# Side-chain edits in a minibinder against GlpE

This site on the thiosulfate sulfurtransferase GlpE from Alteromonadaceae posed a mixed chemical problem. A loop with exposed polar backbone lay beside aromatic and aliphatic side chains, so a binder had to suit both kinds of surface within a small area.

Target sequence: MTQFQHIDVEQTKKMVETQTAVVVDIRDEASFCAGHIPGSLHFHNRSMQDFLQEYDEDMPLIVTCYHGISSQPAAQYFTEQGYTTVYSMDGGFTHWQTMYPEMVAQGE

Starting 90-residue minibinder: QSFKEKALELIRKFKSGEMSPKEFIEAMFELYLEIDGMPEFLSEHLISFFDDMFEYFDDYGDDGYDDEELLELIEEFIDLFFFLLNILGV

Folding the sequences together gives this model.
Amino acid sequence: MTQFQHIDVEQTKKMVETQTAVVVDIRDEASFCAGHIPGSLHFHNRSMQDFLQEYDEDMPLIVTCYHGISSQPAAQYFTEQGYTTVYSMDGGFTHWQTMYPEMVAQGE
Amino acid sequence: QSFKEKALELIRKFKSGEMSPKEFIEAMFELYLEIDGMPEFLSEHLISFFDDMFEYFDDYGDDGYDDEELLELIEEFIDLFFFLLNILGV
Repeated sequence: MTQFQHIDVEQTKKMVETQTAVVVDIRDEASFCAGHIPGSLHFHNRSMQDFLQEYDEDMPLIVTCYHGISSQPAAQYFTEQGYTTVYSMDGGFTHWQTMYPEMVAQGE
Repeated sequence: QSFKEKALELIRKFKSGEMSPKEFIEAMFELYLEIDGMPEFLSEHLISFFDDMFEYFDDYGDDGYDDEELLELIEEFIDLFFFLLNILGV
């Protein structure tokens, strides 16, 4: 069975800059709107079936939460749905914002 | 009122100080018990958050609002809880 992988913020930055993965942000709408990784997909008001229809299972996913704990079971859930390359970002958005404050988008 | 709307109302009360951290987590647990169809491993992770937070309240009482460790646990719990609600569509 495929398992999710850990990824740090430095590796995430490289994948965002090369557009080789989609960042999936699982935080609430207010937190997402206040600040998120540029280009992030907000996983909000979506059923998993809608997500599966929109994003191919071969698309690499980087799941993010606030501190990098809850993104782990969320990442595992995406692997169980058939996604072949799924990461959980260690340290979450909090660490990203600390390391890369100029790489933070706002709004939807 | 949907589960998302109920959870958002509890979060509003917690953030405004209308509910203490313990009152908030107790109310969220009652809401959690009403949800059907949860994937087992997600429910196990949510139960682990509840266990950790209730153990905190047993050890330190209900005035952990300034405790960074408790607040981080609550933030992570909220993230996972909403992820669950989003995948269930409830």

Nothing was measured in a laboratory; every structure and effect was a computational prediction.

Initially, the binder's fifth helix lay across the site, with Glu76 and Asp79 facing the target's Cys65 to Ser70 segment and Phe83 among nonpolar target residues. The binder's third helix covered target Pro73. Each mutant was made from, and compared with, the running best.

## 1. H45M

H45M was likely a large setback for binding. In the binder's third helix, methionine rested on target Pro73 as histidine had. However, binder Phe41 left target Gln76, binder Leu42 left target Pro73, and binder Glu76 lost its backbone hydrogen bond to target Ser70, suggesting that the binder sat differently.

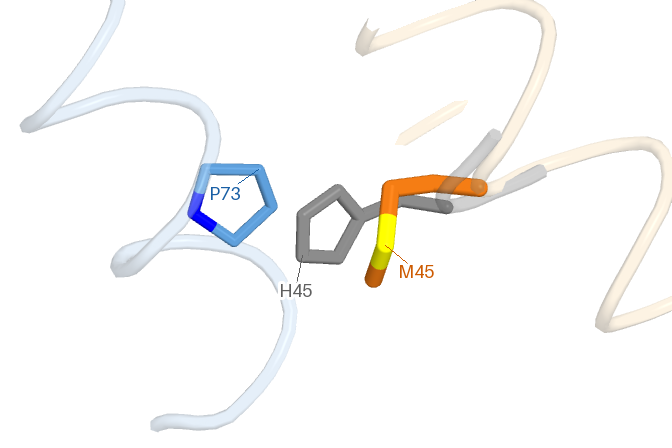
H45M beside target Pro73, with the old side chain gray, the new one orange and the target blue. Throughout, dashed lines are the polar contacts of just the one model drawn; some don't hold up in repeat predictions, and the text doesn't count them.

## 2. E76H

Relative to the running best, E76H seemed in the prediction to strongly disfavor complex formation. Binder Glu76 had hydrogen-bonded to the backbone of target His67, Ile69 and Ser70, and to the serine's side chain. Histidine stayed against the segment without these bonds, probably because its ring could not accept several at once as a carboxylate can.

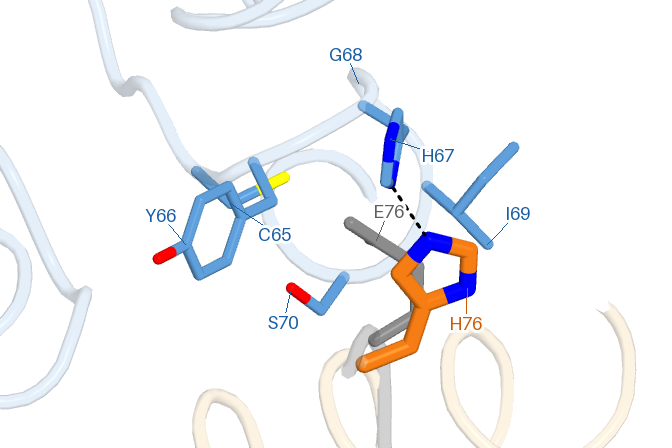
E76H beside target residues Cys65 to Ser70.

## 3. N86T

Applied to this binder, N86T was predicted to be beneficial for binding. Late in the fifth helix, threonine kept asparagine's contacts with target Phe43 and His44, but hydrogen-bonded to His44 instead of the Phe43 backbone. Its hydroxyl and methyl groups may have suited this partly polar, aromatic edge. The edit was carried forward.

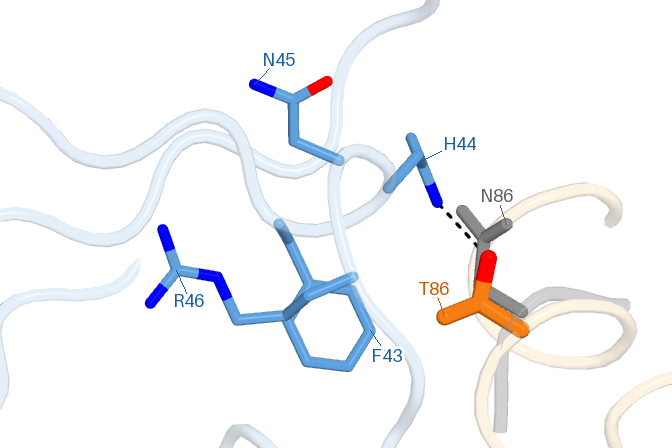
N86T with target Phe43, His44, Asn45 and Arg46.

## 4. D79M

D79M appeared to impair modelled binding severely. Binder Asp79 had hydrogen-bonded to the backbone of target Tyr66, whereas methionine merely lay against target Arg27, Cys65 and Tyr66. Binder Glu75 and Glu76 also lost hydrogen bonding, so the aspartate may have helped align its neighbors.

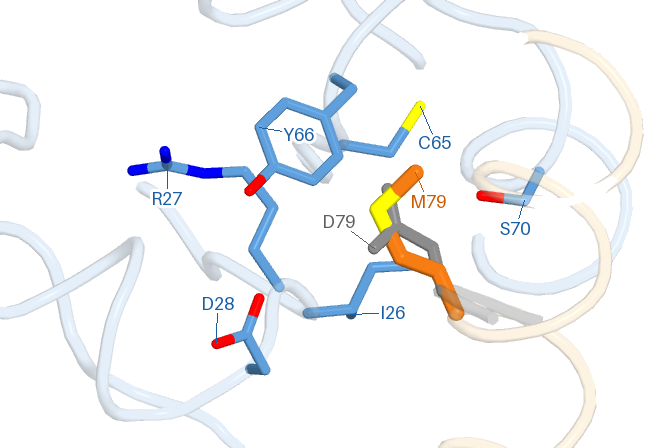
D79M near target Ile26, Arg27, Cys65 and Tyr66.

## 5. Y65S, E72I and T86N

The Y65S, E72I and T86N mutant's predicted affinity probably stayed level with the running best. Binder position 65, in the fourth helix, made no lasting contact, and isoleucine at 72 touched target His67 as glutamate had. Binder Asn86 regained its bond to the target Phe43 backbone. The other edits may have offset this reversal of N86T, but none was isolated here or kept.

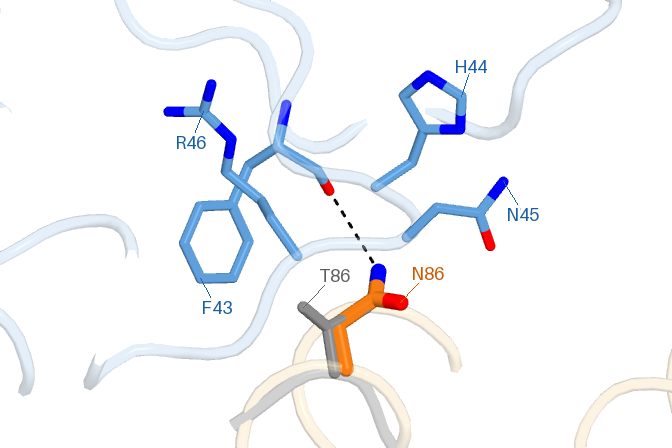
T86N with target Phe43, His44, Asn45 and Arg46.

## 6. E72W, I78V and I87W

Together, E72W, I78V and I87W were predicted to be a major setback. Along the binder's fifth helix, Trp72 added contact with target Ile69, position 78 still only grazed target Asp28, and Trp87 traded target Phe43 for Met48. Binder Phe41 lost target Glu80. The bulky indoles may have shifted the fit, although no single edit could be blamed.

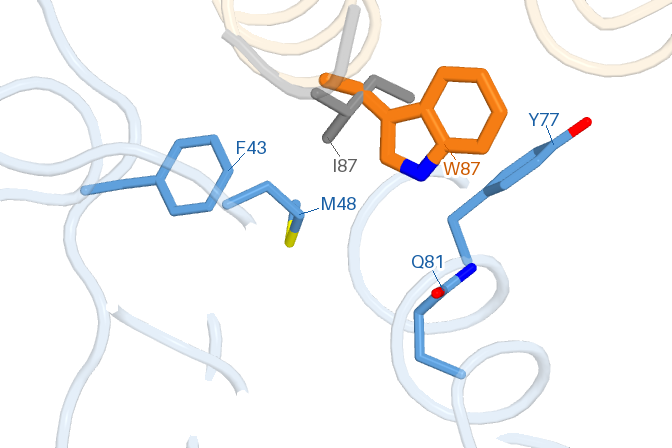
I87W among target Phe43, Met48, Tyr77 and Gln81.

## 7. H45Q, E76Y and F82Y

Compared with the running best, H45Q, E76Y and F82Y seemed to greatly disfavor the computed complex. The original residues had respectively touched target Pro73, bonded to the backbone around target Ile69, and brushed target His44. The mutant could not be placed reliably, leaving its contacts unknown. Removal of the binder's Glu76 carboxylate was a plausible contributor.

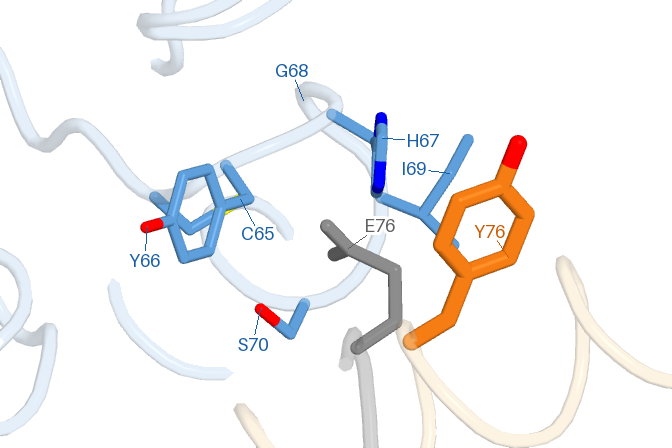
E76Y with target residues Cys65 to Ser70.

## 8. P39D, L42Q and F77L

In this binder, P39D, L42Q and F77L were predicted to be detrimental to binding. Binder Pro39, in a loop, had lain on target Tyr77, and binder Leu42 on target Pro73; neither polar replacement held its contact. Binder position 77 lost a marginal approach to target Ser70. The third helix's contacts rearranged, and a new hydrogen bond from binder His45 to target Glu80 apparently did not repay the lost nonpolar packing.

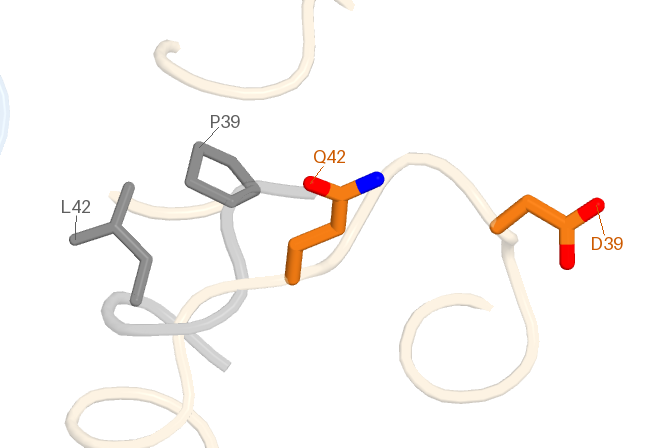
L42Q and P39D, with the old binder laid onto the new pose and no target residue close enough to draw.

## 9. D79L

D79L appeared to weaken predicted binding greatly. Leucine, similar in shape to aspartate, kept the contacts with target Ile26, Arg27 and Cys65 and added packing against Tyr66 and Ser70. Like methionine, however, it lost the hydrogen bond to the target Tyr66 backbone, and the bonding of binder Glu76 shifted. Extra packing seemed a poor substitute for the carboxylate.

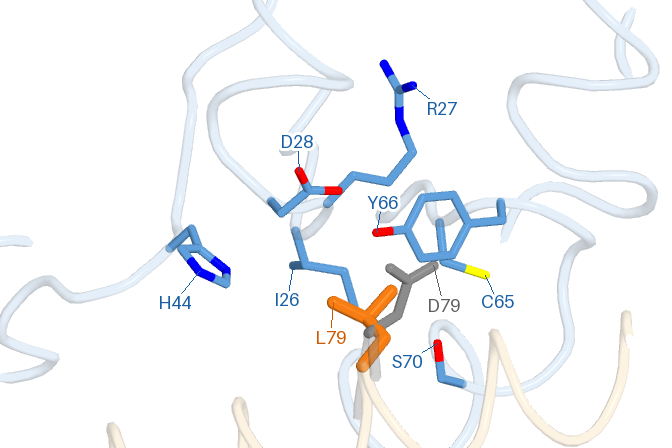
D79L among target Ile26, Arg27, Cys65, Tyr66 and Ser70.

## 10. M19L, E75D and T86D

With M19L, E75D and T86D, computed affinity probably sank far below the running best. Binder loop position 19 remained without stable contact. Binder Asp75 lost target Tyr66 and His67, perhaps for lack of reach, while binder Asp86 left target Phe43 and His44 for Asn45. Either change in the fifth helix could have contributed.

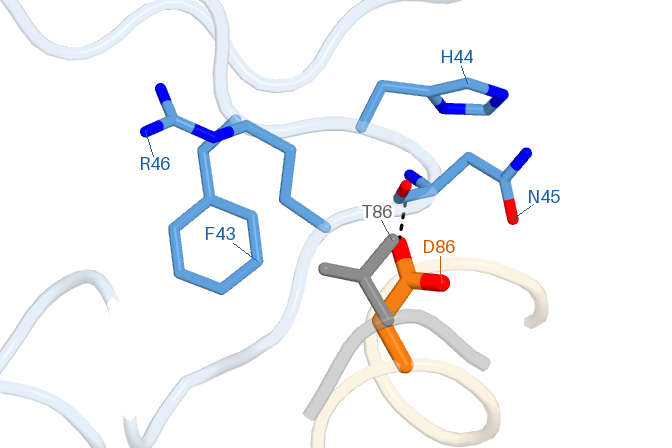
T86D with target Phe43, His44, Asn45 and Arg46.

## 11. P39N

P39N was likely a setback for modelled binding. Asparagine only skimmed target Tyr77, against which proline had rested, and binder Phe41 lost target Tyr77 and Glu80. Proline's rigid, nonpolar ring may have both covered the tyrosine and positioned the adjoining helix, consistent with the mutant containing P39D.

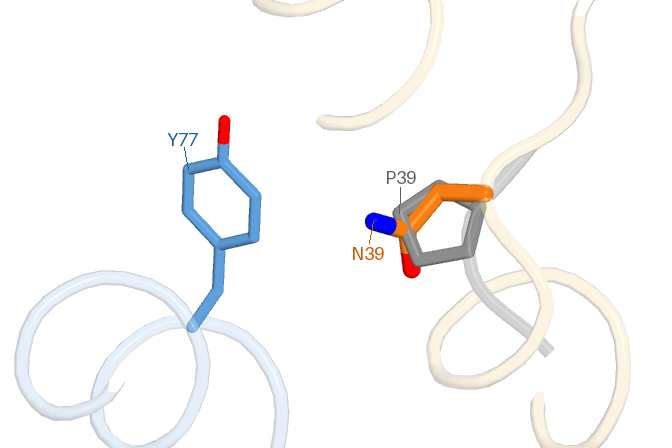
P39N beside target Tyr77.

## 12. H45R

Relative to the running best, H45R seemed to leave predicted complex formation about unchanged. Arginine preserved histidine's contact with target Pro73, and nothing else was lost. Methionine had also touched that proline, so this contact alone did not explain their different outcomes. The binder retained His45.

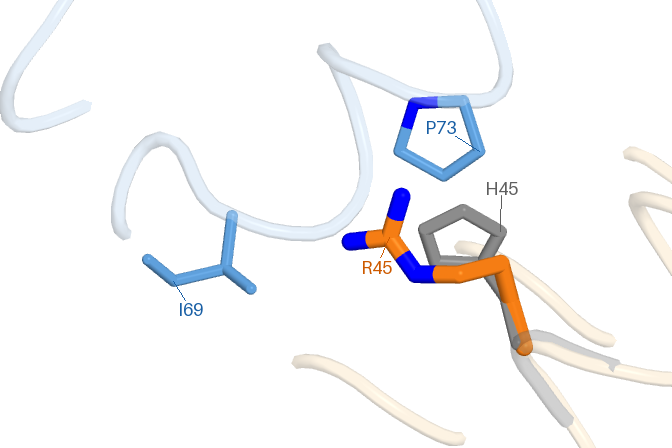
H45R near target Ile69 and Pro73.

## 13. K15S, E72Y and E76M

Applied together, K15S, E72Y and E76M were predicted to be highly detrimental to binding. Binder Lys15, in the first helix, had grazed target Asp28, and binder Glu72 had touched target His67. No dependable arrangement emerged for the mutant. Methionine could hardly reproduce the hydrogen bonds of binder Glu76, a likely but unisolated cause.

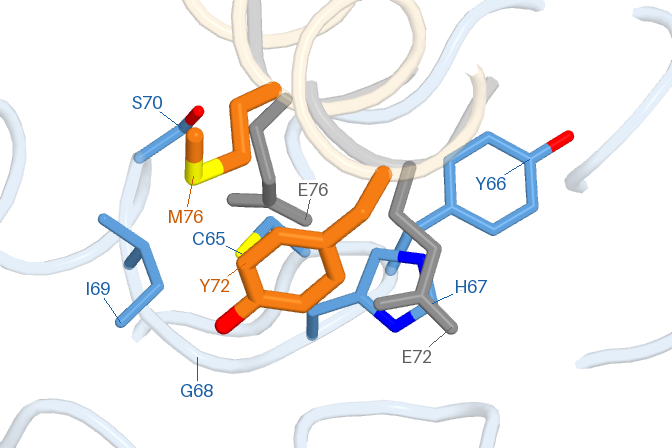
E76M and E72Y with target residues Cys65 to Ser70.

## 14. E76H, L80E and F83Y

E76H, L80E and F83Y appeared to impair computed binding severely. Binder Leu80 had covered target Ser70 and Pro73, and binder Phe83 had nestled among target Ile26, Phe43, Ala74, Tyr77 and Phe78. The new complex was too uncertain for contacts to be read. Burying a charge or hydroxyl can be costly, but E76H alone had already caused a large predicted loss.

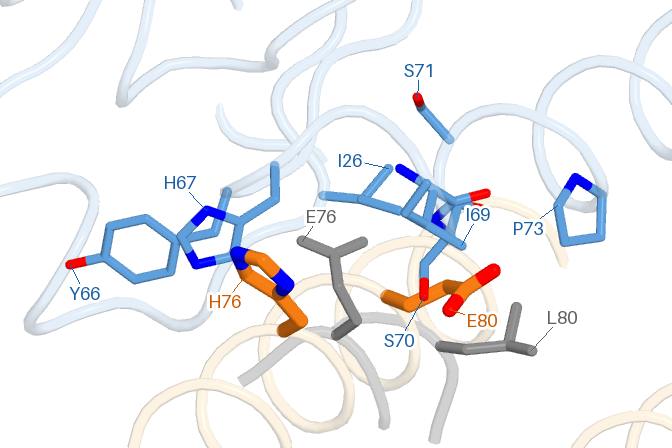
E76H and L80E, with the mutant laid onto the earlier design's pose near target His67, Ile69, Ser70 and Pro73.

## 15. E75I, D79E and I87M

The E75I, D79E and I87M mutant's expected affinity fell far below the running best. Binder Ile75 could not hydrogen-bond to target His67, and binder Met87 exchanged target Phe43 for Met48. Binder Glu79 kept the bond to the target Tyr66 backbone and reached target Ser70, while binder Glu76 lost target His67. The longer acid may have displaced its neighbor, though the edits were not separated.

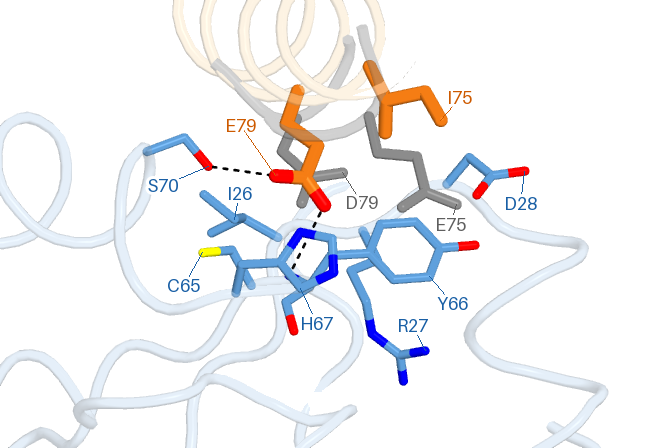
D79E and E75I near target Arg27, Tyr66, His67 and Ser70.

## 16. E76K

E76K was likely a setback for predicted affinity. Lysine still touched target Ile69, and its own backbone still bonded to target Ser70, but glutamate's side-chain hydrogen bonds disappeared. An ammonium group cannot accept bonds from backbone amides, which probably accounted for the loss. The contacts did not explain why lysine cost less than histidine.

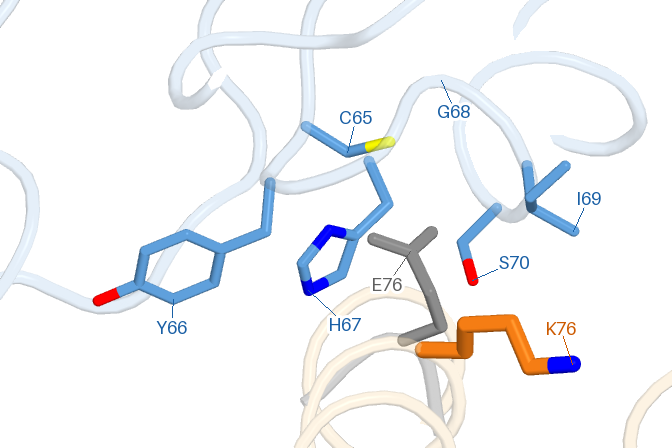
E76K beside target residues Cys65 to Ser70.

## 17. I11L, L71Q and E72V

Relative to the running best, I11L, L71Q and E72V seemed to favor formation of the modelled complex. Binder Leu11, in the first helix, newly reached target Asp28. In the fifth helix, Gln71 made no lasting contact and Val72 stayed on target His67. Binder Lys4 gained a hydrogen bond to the backbone of target His44, a residue that binder Phe82 now also lay against. These additions may have outweighed a new close approach of like charges, binder Asp79 and target Asp28. All three edits were kept, although none could be credited individually.

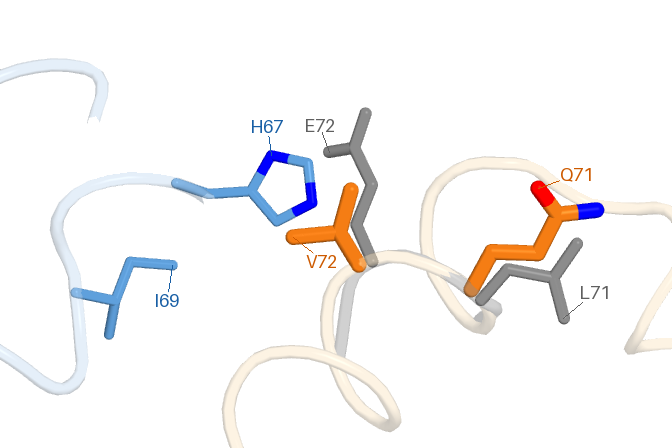
E72V and L71Q near target His67 and Ile69.

## The final design and the target's preferences

The overall best was mutant 17, carrying I11L, L71Q, E72V and N86T. It was predicted to bind far better than the starting design, with a confidently modelled interface that included a salt bridge between binder Lys15 and target Asp28.

Final sequence: QSFKEKALELLRKFKSGEMSPKEFIEAMFELYLEIDGMPEFLSEHLISFFDDMFEYFDDYGDDGYDDEELQVLIEEFIDLFFFLLTILGV

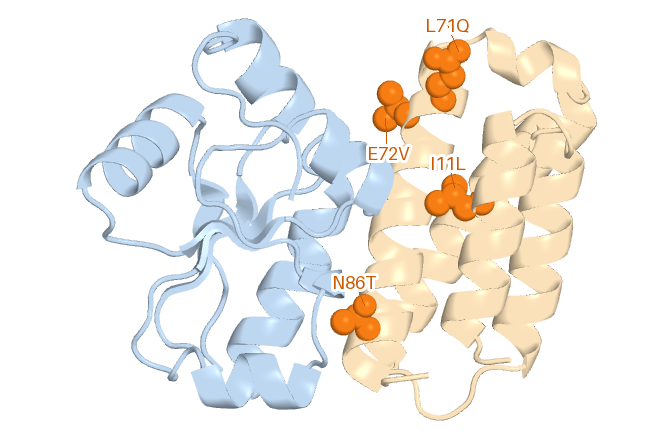
The whole final complex, with the target pale blue, the binder pale orange and side chains that differ from the start as orange spheres.

Above all, the predictions favored glutamate at binder position 76 and aspartate at 79, hydrogen-bonded to the target backbone between Tyr66 and Ser70. Every mutant that replaced either fared worse. Binder Glu75 added a bond to target His67, although it was never edited alone.

Beside these acids, the favored designs kept nonpolar side chains at binder Pro39, Phe41, Leu42, Leu80, Phe83 and Ile87, covering the surface around target Phe43, Pro73 and Tyr77. Of these, only Pro39 was tested in isolation. At the edges, the predictions favored threonine at binder position 86, accepted histidine or arginine at 45, and tolerated glutamate, isoleucine or valine at 72.

The predictions argued against trading the central carboxylates for hydrophobic or basic residues, placing methionine at binder position 45, or making position 39 polar. Less certainly, because the edits came in groups, they also disfavored large aromatics at binder positions 72 and 87.